Side-chain swaps in a minibinder against a 4'-phosphopantetheinyl transferase

The surface covered by this binder ran across several helices and the neighbouring loops and strands of a 4'-phosphopantetheinyl transferase from Pseudonocardiaceae, mixing exposed hydrophobic side chains with charges of both signs. The binder was a helical protein of 66 residues. All structures and binding effects described here came from computational prediction, and none from experiment.

Target sequence: MTPGEPITLTCAPITAVVRRSTVDLRATARAALHDLQVAITGSASTVASTPEGRPYLPDRPDLGVSIAHDGDLVAAAVGVGVRVGIDVQVPTRAGAGMLRRCCPPATRVALAALDDEHRDHELARIWAVQEACVKAQGTGLAGRPWRIPVHIGQHDGRWHEHHWHSIDAGVGAPVSIAHGTHRERDPR

Starting binder sequence: MEDEEEFEEIKEKLRRLLRAYSKDYDSSVISFLRFFESGDESVSSFSTDELLAIIDYLQFKFPNLR

Computed backbone of the complex, before any changes:
């Protein structure tokens, strides 16, 4: 089985790719990061992993990287001079607990006004933004993504030091990119 | 006051979901699972509602897990 053809997304300072794959998702994501580096800088350095499995470029600390997958979709992003987070979220039906605990009342009302397919898509989009933001922040689920404000129909925004974007990649699932100001390693 | 037994039950449910989800190579989930299981940091800084919110997110992403 071969991966589907990549879809390249540019949202300066971020370059990203999304593709379908039914094979080793880790290898697909790492190959995508390799190809993005070549596209951006003309060469590629080693992609390493933290113990948590997060990718990073030990020889290019000036480049932020992020990967994500959901279902058969794989996404990868490289940010020049910024921290970056990417997420892809296949729409699915949320349970009552998700809506009650993770959506503000105004959002729940607005979601209830949408038909099922649009509601599922909008909720997935909101979650993809929230995930991308906490990935860019470097906190993940410990960053409490459900608290990040994202409004219905809002496709760009700012949260703390981060800028985020909902992007239509044409894959039937929301893709979101977030980036933050690159902090000096020694800002003391 | 929050029931300590209820809190521990929710923690155990969350542990099962994190382990199941970590198979999908999601680094934010893997990092939280490592934090959860490290013994160096405690999830006790999270309220029961916050742990339930994480469970809701995981079940949304993996609707076949209960």
């Amino acid at each position: 089985m071969t991966p589907g053809e990549p879809i390249t997304l540019t949202c300066a300072p971020i370059t990203a790719v999304v593709r379908r794959s039914t094979v080793d998702l880790r290898a697909t994501a790492r190959a995508a990061l390799h190809d993005l580096q070549v596209a951006i800088t003309g060469s590629a350095s080693t992609v390493a992993s933290t113990p948590e499995g997060r990718p990073y470029l030990p020889d290019r600390p000036d480049l932020g990287v992020s990967i994500a997958h959901d279902g058969d979709l794989v996404a990868a992003a490289v940010g020049v001079g910024v921290r970056v987070g990417i997420d892809v979220q296949v729409p699915t039906r949320a349970g009552a607990g998700m809506l009650r605990r993770c959506c503000p009342p105004a959002t729940r009302v607005a979601l209830a006004a949408l038909d099922d397919e649009h509601r599922d898509h909008e909720l997935a989009r909101i979650w993809a933004v929230q995930e991308a933001c906490v990935k860019a922040q470097g906190t993940g689920l410990a960053g409490r993504p459900w608290r990040i404000p994202v409004h219905i129909g809002q496709h760009d925004g700012r949260w703390h030091e981060h800028h985020w974007h909902s992007i239509d990649a044409g894959v039937g699932a929301p893709v979101s990119i977030a980036h933050g100001t690159h902090r000096e390693r020694d800002p003391r | 006051m929050e029931d300590e037994e209820e809190f521990e039950e929710i923690k155990e449910k969350l542990r099962r979901l994190l382990r199941a989800y970590s198979k999908d190579y999601d680094s934010s989930v893997i990092s939280f699972l490592r934090f959860f299981e490290s013994g160096d940091e405690s999830v006790s800084s999270f309220s029961t509602d916050e742990l339930l919110a994480i469970i809701d997110y995981l079940q949304f992403k993996f609707p076949n897990l209960r």

At the outset, the binder's second helix lay against the target's Pro51 to Arg54 segment and its Leu141 and Ala142. The fourth helix ran past target Met98, Arg101, Trp127, Arg144, Trp146 and Arg147. Each candidate was made from the baseline, the best design up to that point, and compared with it.

The first candidate changed aspartate 26 to glycine, tyrosine 57 to histidine and phenylalanine 60 to methionine, and predicted affinity was neither gained nor lost. Loop position 26 had no steady contact either way. In the fourth helix, binder His57 gave up the tyrosine's packing on target Trp146 but hydrogen bonded to Trp127 and Glu131. Binder Met60 kept only Thr92 and Met98 from the broad target patch the phenylalanine had covered. New polar bonds may have offset lost packing, and the baseline stayed.

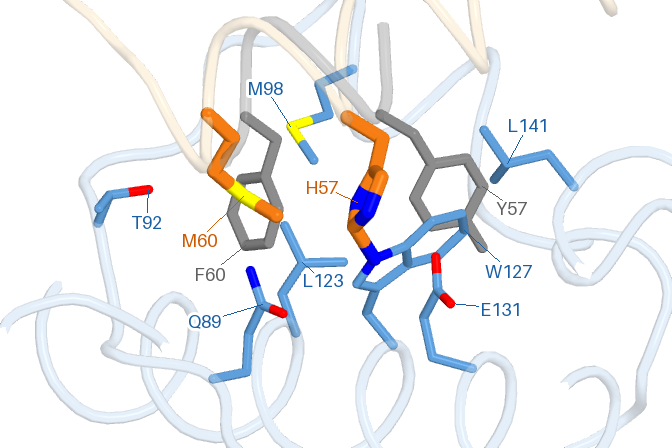
Phenylalanine 60 to methionine and tyrosine 57 to histidine near target Met98, Trp127 and Glu131, with old side chains gray, new ones orange and target residues blue. Each close-up shows one of several predicted models, with close polar atoms joined by dashes; the text goes by what most predictions agree on, which may be fewer bonds.

Changing serine 45 to asparagine, phenylalanine 46 to arginine and tyrosine 57 to asparagine likely diminished binding, according to the model. No reliable placement emerged, so only the old contacts offered clues. Binder Ser45 had grazed target Arg144 and Phe46 had packed against it, so an arginine at 46 risked charge repulsion. Asparagine was also a small substitute for a ring that had touched target Trp127 and Trp146.

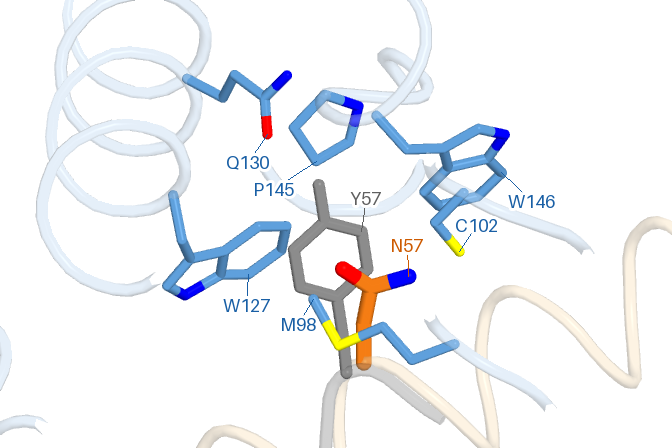
Tyrosine 57 to asparagine, with target Trp127, Gln130 and Trp146.

Glutamate 50 to leucine with tyrosine 57 to methionine placed far below the baseline in predicted binding. This complex was also too uncertain to read. Binder Glu50, in the fourth helix, had formed salt bridges with target Arg144 and Arg147, which leucine could not do. That was a plausible cause, though the ring at 57 went at the same time.

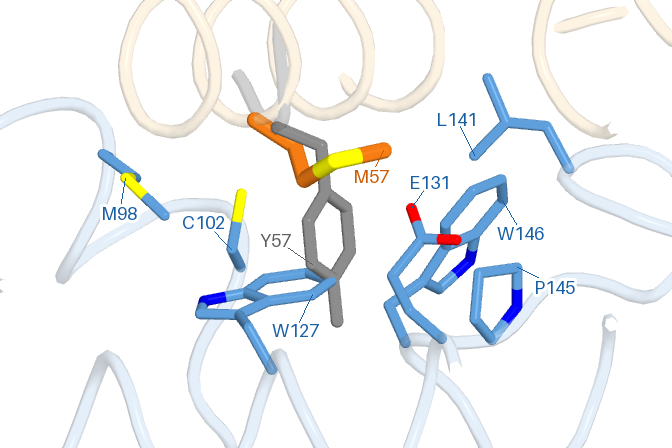
Tyrosine 57 to methionine, with target Met98, Trp127 and Trp146.

With phenylalanine 46 to leucine, glutamate 50 to lysine and aspartate 56 to isoleucine, expected affinity trailed the baseline badly. The model found no convincing arrangement. Lysine put a positive charge where the binder had faced target Arg144 and Arg147, leucine shrank the side chain that had rested on Arg144, and isoleucine removed the acid paired with target Arg101.

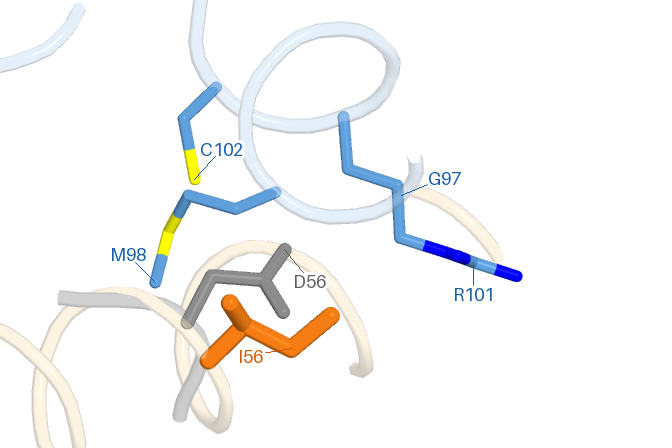
Aspartate 56 to isoleucine, with target Gly97, Met98 and Arg101.

Arginine 34 to leucine, aspartate 49 to tyrosine and leucine 58 to arginine together appeared to impair predicted binding, and left the binder's position unresolved. Its Arg34, in the second helix, had lain against target Pro51 and Glu52, while Asp49 and Leu58 had only brushed target Arg101 and Leu141 respectively. Those contacts explained little, though replacing a leucine with a charge might have disturbed the binder's own fold.

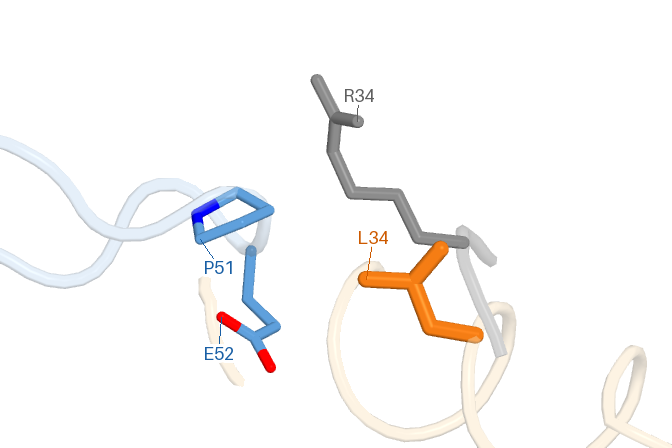
Arginine 34 to leucine, with target Pro51 and Glu52.

The candidate carrying serine 31 to glutamate, glutamate 50 to aspartate and aspartate 56 to alanine was expected to bind more strongly, and became the baseline. Binder Glu31 gained a salt bridge to target Arg54, despite sitting near the like charge of Glu52. The shorter Asp50 still bridged target Arg144 and Arg147. Binder Ala56 lost the salt bridge to target Arg101 and simply packed there, so that bridge was evidently dispensable in this combination.

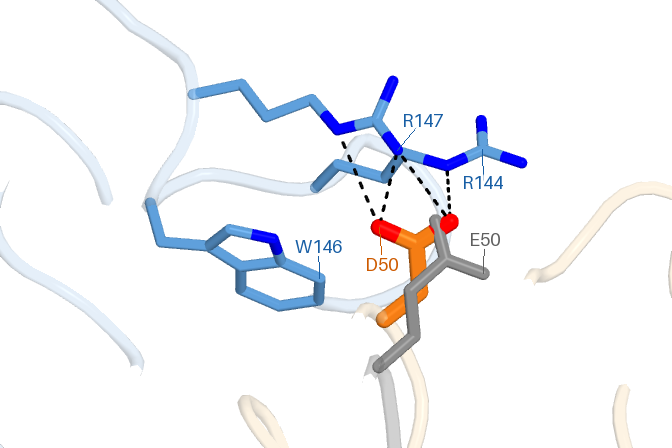
Glutamate 50 to aspartate, with target Arg144, Trp146 and Arg147.

As a result of phenylalanine 32 to leucine, tyrosine 57 to histidine and phenylalanine 60 to isoleucine, much predicted affinity was lost. Binder Leu32, in the second helix, held target Leu141 but let go of Ala142. Binder Ile60 touched target Met98 and Trp127 but no longer reached Thr92 or Ala94. Histidine at 57 kept the hydrogen bond that tyrosine had by then made to target Glu131, and had been tolerated earlier, so suspicion fell more on the two lost phenyl rings.

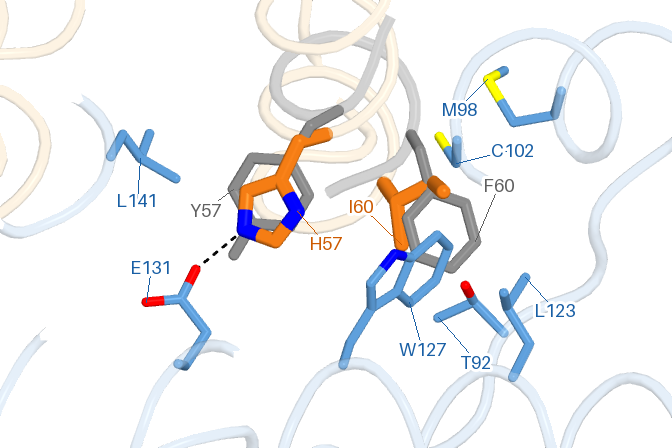
Tyrosine 57 to histidine and phenylalanine 60 to isoleucine, with target Met98, Trp127 and Glu131.

In the model, phenylalanine 35 to methionine, tyrosine 57 to arginine and phenylalanine 60 to tyrosine likely enhanced binding, and all three were carried forward. Binder Met35 packed on target Ala142 as its predecessor had. Binder Arg57 lay against target Met98, Cys102 and Trp127, hydrogen bonded to Gln130 and formed a salt bridge with Glu131. A long aliphatic stem with a charged tip seemed well suited to that partly greasy, partly acidic site. Binder Tyr60 kept the phenylalanine's contacts and added target Leu123 and Trp127.

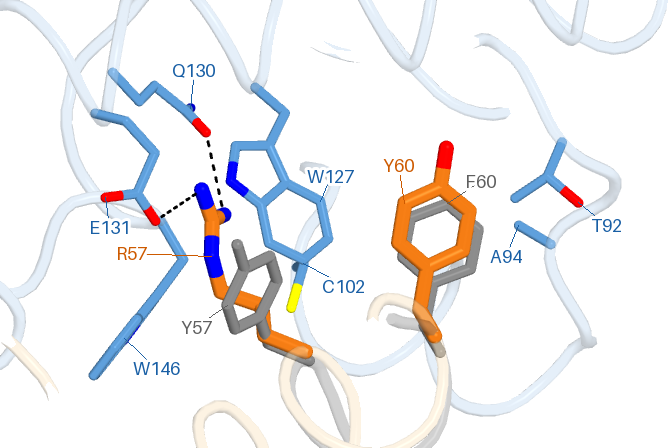
Phenylalanine 60 to tyrosine and tyrosine 57 to arginine, with target Thr92, Trp127, Gln130 and Glu131.

The prediction for glutamate 31 to phenylalanine, leucine 52 to alanine and lysine 61 to proline fell far below the baseline. Binder Phe31 still touched target Glu52 but lost the salt bridge to Arg54, while binder Ala52 stayed on target Arg101. Position 61 lost its faint contact with target Trp127, and proline, lacking a backbone amide hydrogen, may also have distorted the fourth helix.

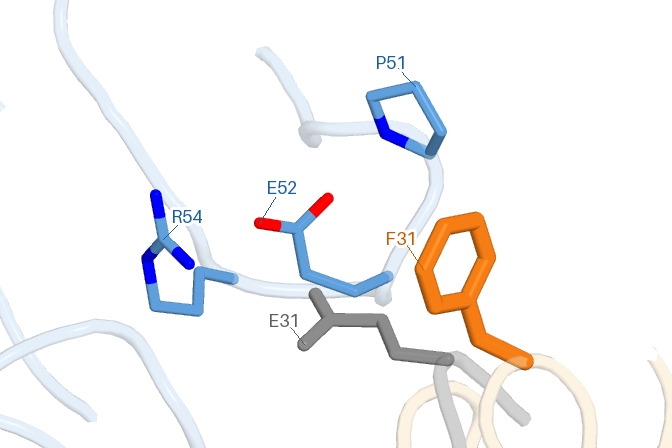
Glutamate 31 to phenylalanine, with target Pro51, Glu52 and Arg54.

The computed affinity conferred by isoleucine 30 to leucine, phenylalanine 32 to aspartate and isoleucine 54 to leucine lagged far behind the baseline. Binder Leu30 came away from target Glu52, whereas Leu54 kept target Trp146 and added Leu141. Binder Asp32 lost target Ala142 and set a carboxylate against hydrophobic Leu141. That mismatch was a likely cost, and it fitted the earlier result when this ring was removed.

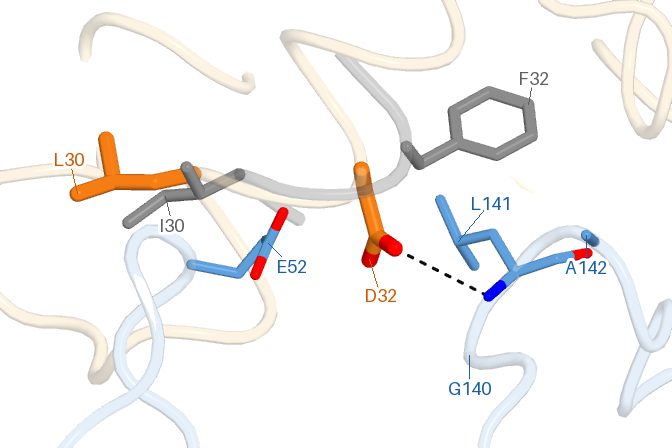
Phenylalanine 32 to aspartate and isoleucine 30 to leucine, with target Glu52, Leu141 and Ala142.

Serine 28 to isoleucine, glutamate 31 to tyrosine and arginine 34 to histidine appeared to weaken the modelled interaction. Binder Ile28 gained packing on target Lys135 and a backbone hydrogen bond with Glu52. However, binder Tyr31 traded the salt bridge with target Arg54 for contact with Pro51, and His34 left target Glu52, with which the arginine had been forming a salt bridge. The lost ion pairs probably outweighed the additions.

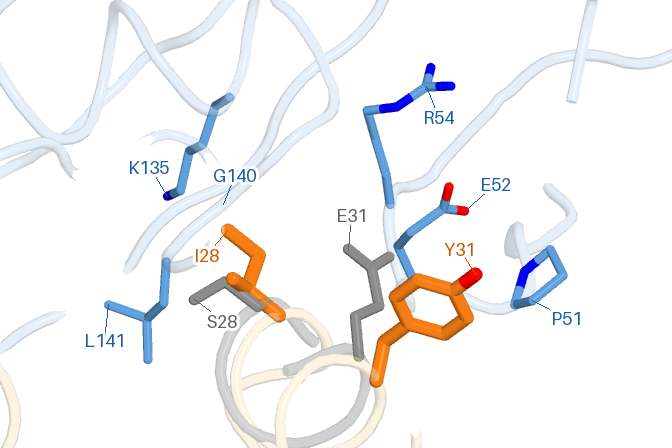
Glutamate 31 to tyrosine and serine 28 to isoleucine, with target Glu52, Arg54 and Lys135.

The variant with tyrosine 25 to glycine and serine 28 to methionine was predicted to bind more tightly, and took over as the baseline. In the loop before the second helix, binder Gly25 replaced ring packing on target Arg26 with a backbone hydrogen bond. Where serine had only skimmed target Gly140, binder Met28 spread across Lys135, Gly140 and Leu141. The flexible side chain seemed to fill unused space, although the glycine may have contributed too.

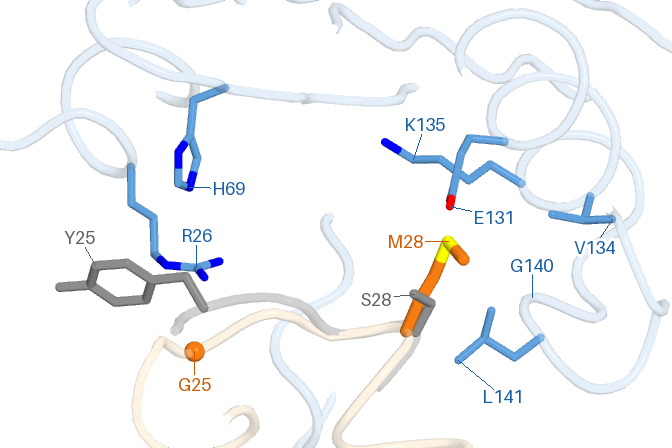
Serine 28 to methionine and tyrosine 25 to glycine, with target Arg26, Lys135, Gly140 and Leu141.

With glutamate 12 to alanine and arginine 34 to glutamine, computed affinity neither rose nor fell appreciably, and the baseline was kept. Position 12, in the first helix, had no steady contact before or after. Binder Gln34 still packed on target Glu52 and replaced the salt bridge with a hydrogen bond, suggesting that a neutral donor could serve there.

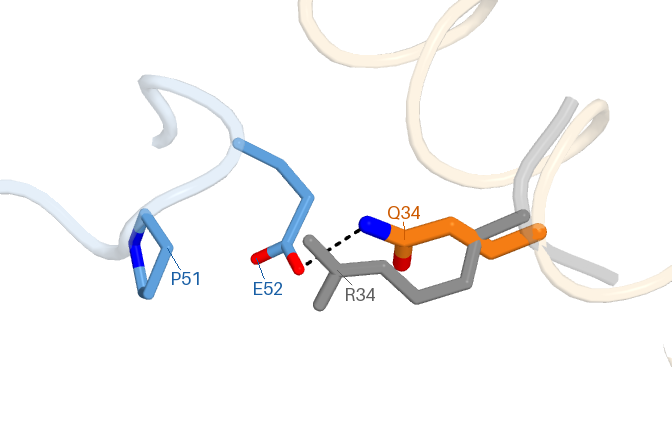
Arginine 34 to glutamine, with target Pro51 and Glu52.

Arginine 34 to glutamine, this time with glutamine 59 to glutamate and proline 63 to serine, likely had no effect on modelled binding. Binder Gln34 again hydrogen bonded to target Glu52, and positions 59 and 63 stayed clear of the target. These swaps were not kept either.

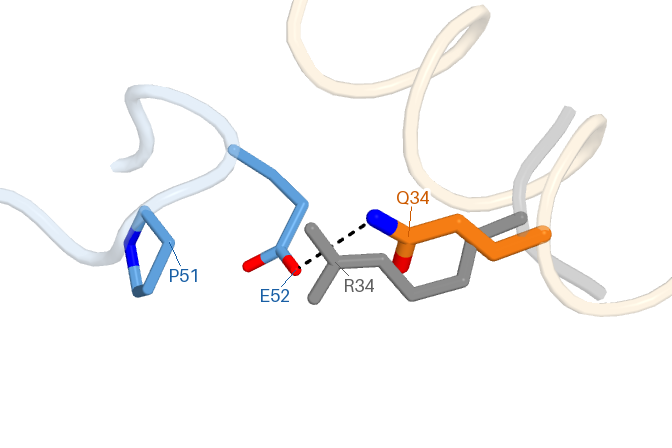
Arginine 34 to glutamine beside target Pro51 and Glu52.

Serine 27 to threonine, aspartate 50 to histidine and leucine 52 to phenylalanine came out far below the baseline in predicted binding. Binder Thr27 added hydrogen bonds to the backbone of target Glu52 and Gly53, and Phe52 remained on target Arg101. Binder His50 packed on target Arg144 and Trp146 but lost the salt bridges to Arg144 and Arg147 and a hydrogen bond to Trp146. As with leucine and lysine there, the missing acid was the likeliest explanation.

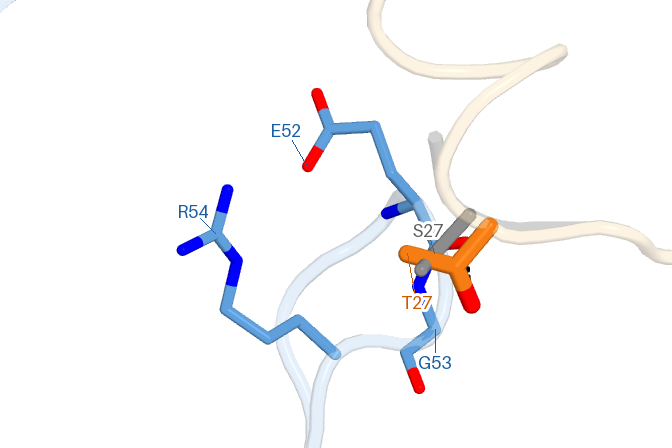
Serine 27 to threonine, with target Glu52, Gly53 and Arg54.

The affinity predicted for serine 42 to arginine, isoleucine 54 to valine and asparagine 64 to histidine exceeded that of the baseline, and the swaps were kept. Binder Val54 packed on target Trp146 as isoleucine had. Position 42, in the third helix, lost a marginal contact with target Ala142, and position 64 had none either way. The contacts did not explain this gain.

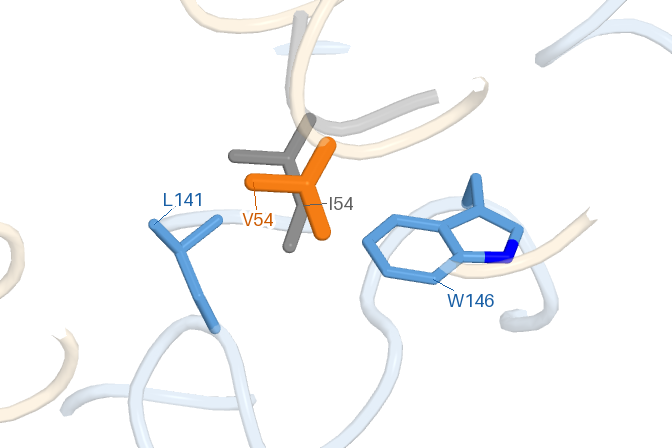
Isoleucine 54 to valine, with target Leu141 and Trp146.

Phenylalanine 7 to arginine, glutamate 12 to alanine and glutamine 59 to glutamate appeared to leave predicted binding unchanged. None of these positions, in the first and fourth helices, touched the target steadily before or after, and the baseline stood.

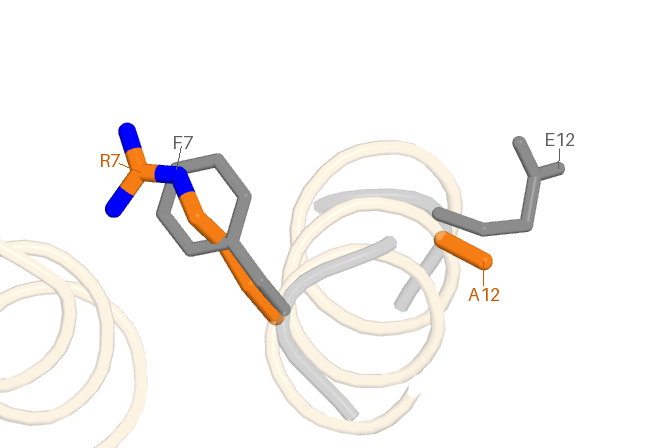
Phenylalanine 7 to arginine and glutamate 12 to alanine, with no target residue near enough to draw.

The best design overall was therefore the one completed by the swaps at 42, 54 and 64. It had a confidently modelled interface and was predicted to bind far better than the starting design.

Final binder sequence: MEDEEEFEEIKEKLRRLLRAYSKDGDSMVIEFLRMFESGDERVSSFSTDDLLAVIARLQYKFPHLR

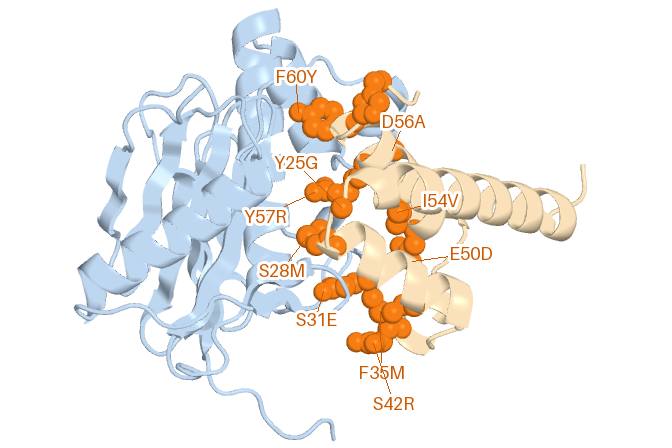
The whole final complex, with the target pale blue, the binder pale orange and side chains that differ from the start as orange spheres.

Since swaps always came in groups, the preferences at single positions remained inferences. On the binder's fourth helix, the predictions favored an acid at 50 facing target Arg144 and Arg147, arginine at 57 reaching Gln130 and Glu131, and an aromatic ring at 60 over Thr92, Met98 and Trp127. Small hydrophobic side chains sufficed at 54, on target Trp146, and at 56, on Arg101. In the final model, binder Phe46 also rested on target Arg144 and Trp146, and Lys61 paired with target Asp70.

Around the second helix, they favored glycine at 25 together with methionine at 28 against target Lys135 and Gly140, glutamate at 31 for Arg54, phenylalanine at 32 over Leu141 and Ala142, and arginine or glutamine at 34 for Glu52. They argued against losing the acid at 50, placing an aromatic ring at 31, shrinking or charging the side chain at 32, and putting proline into the fourth helix.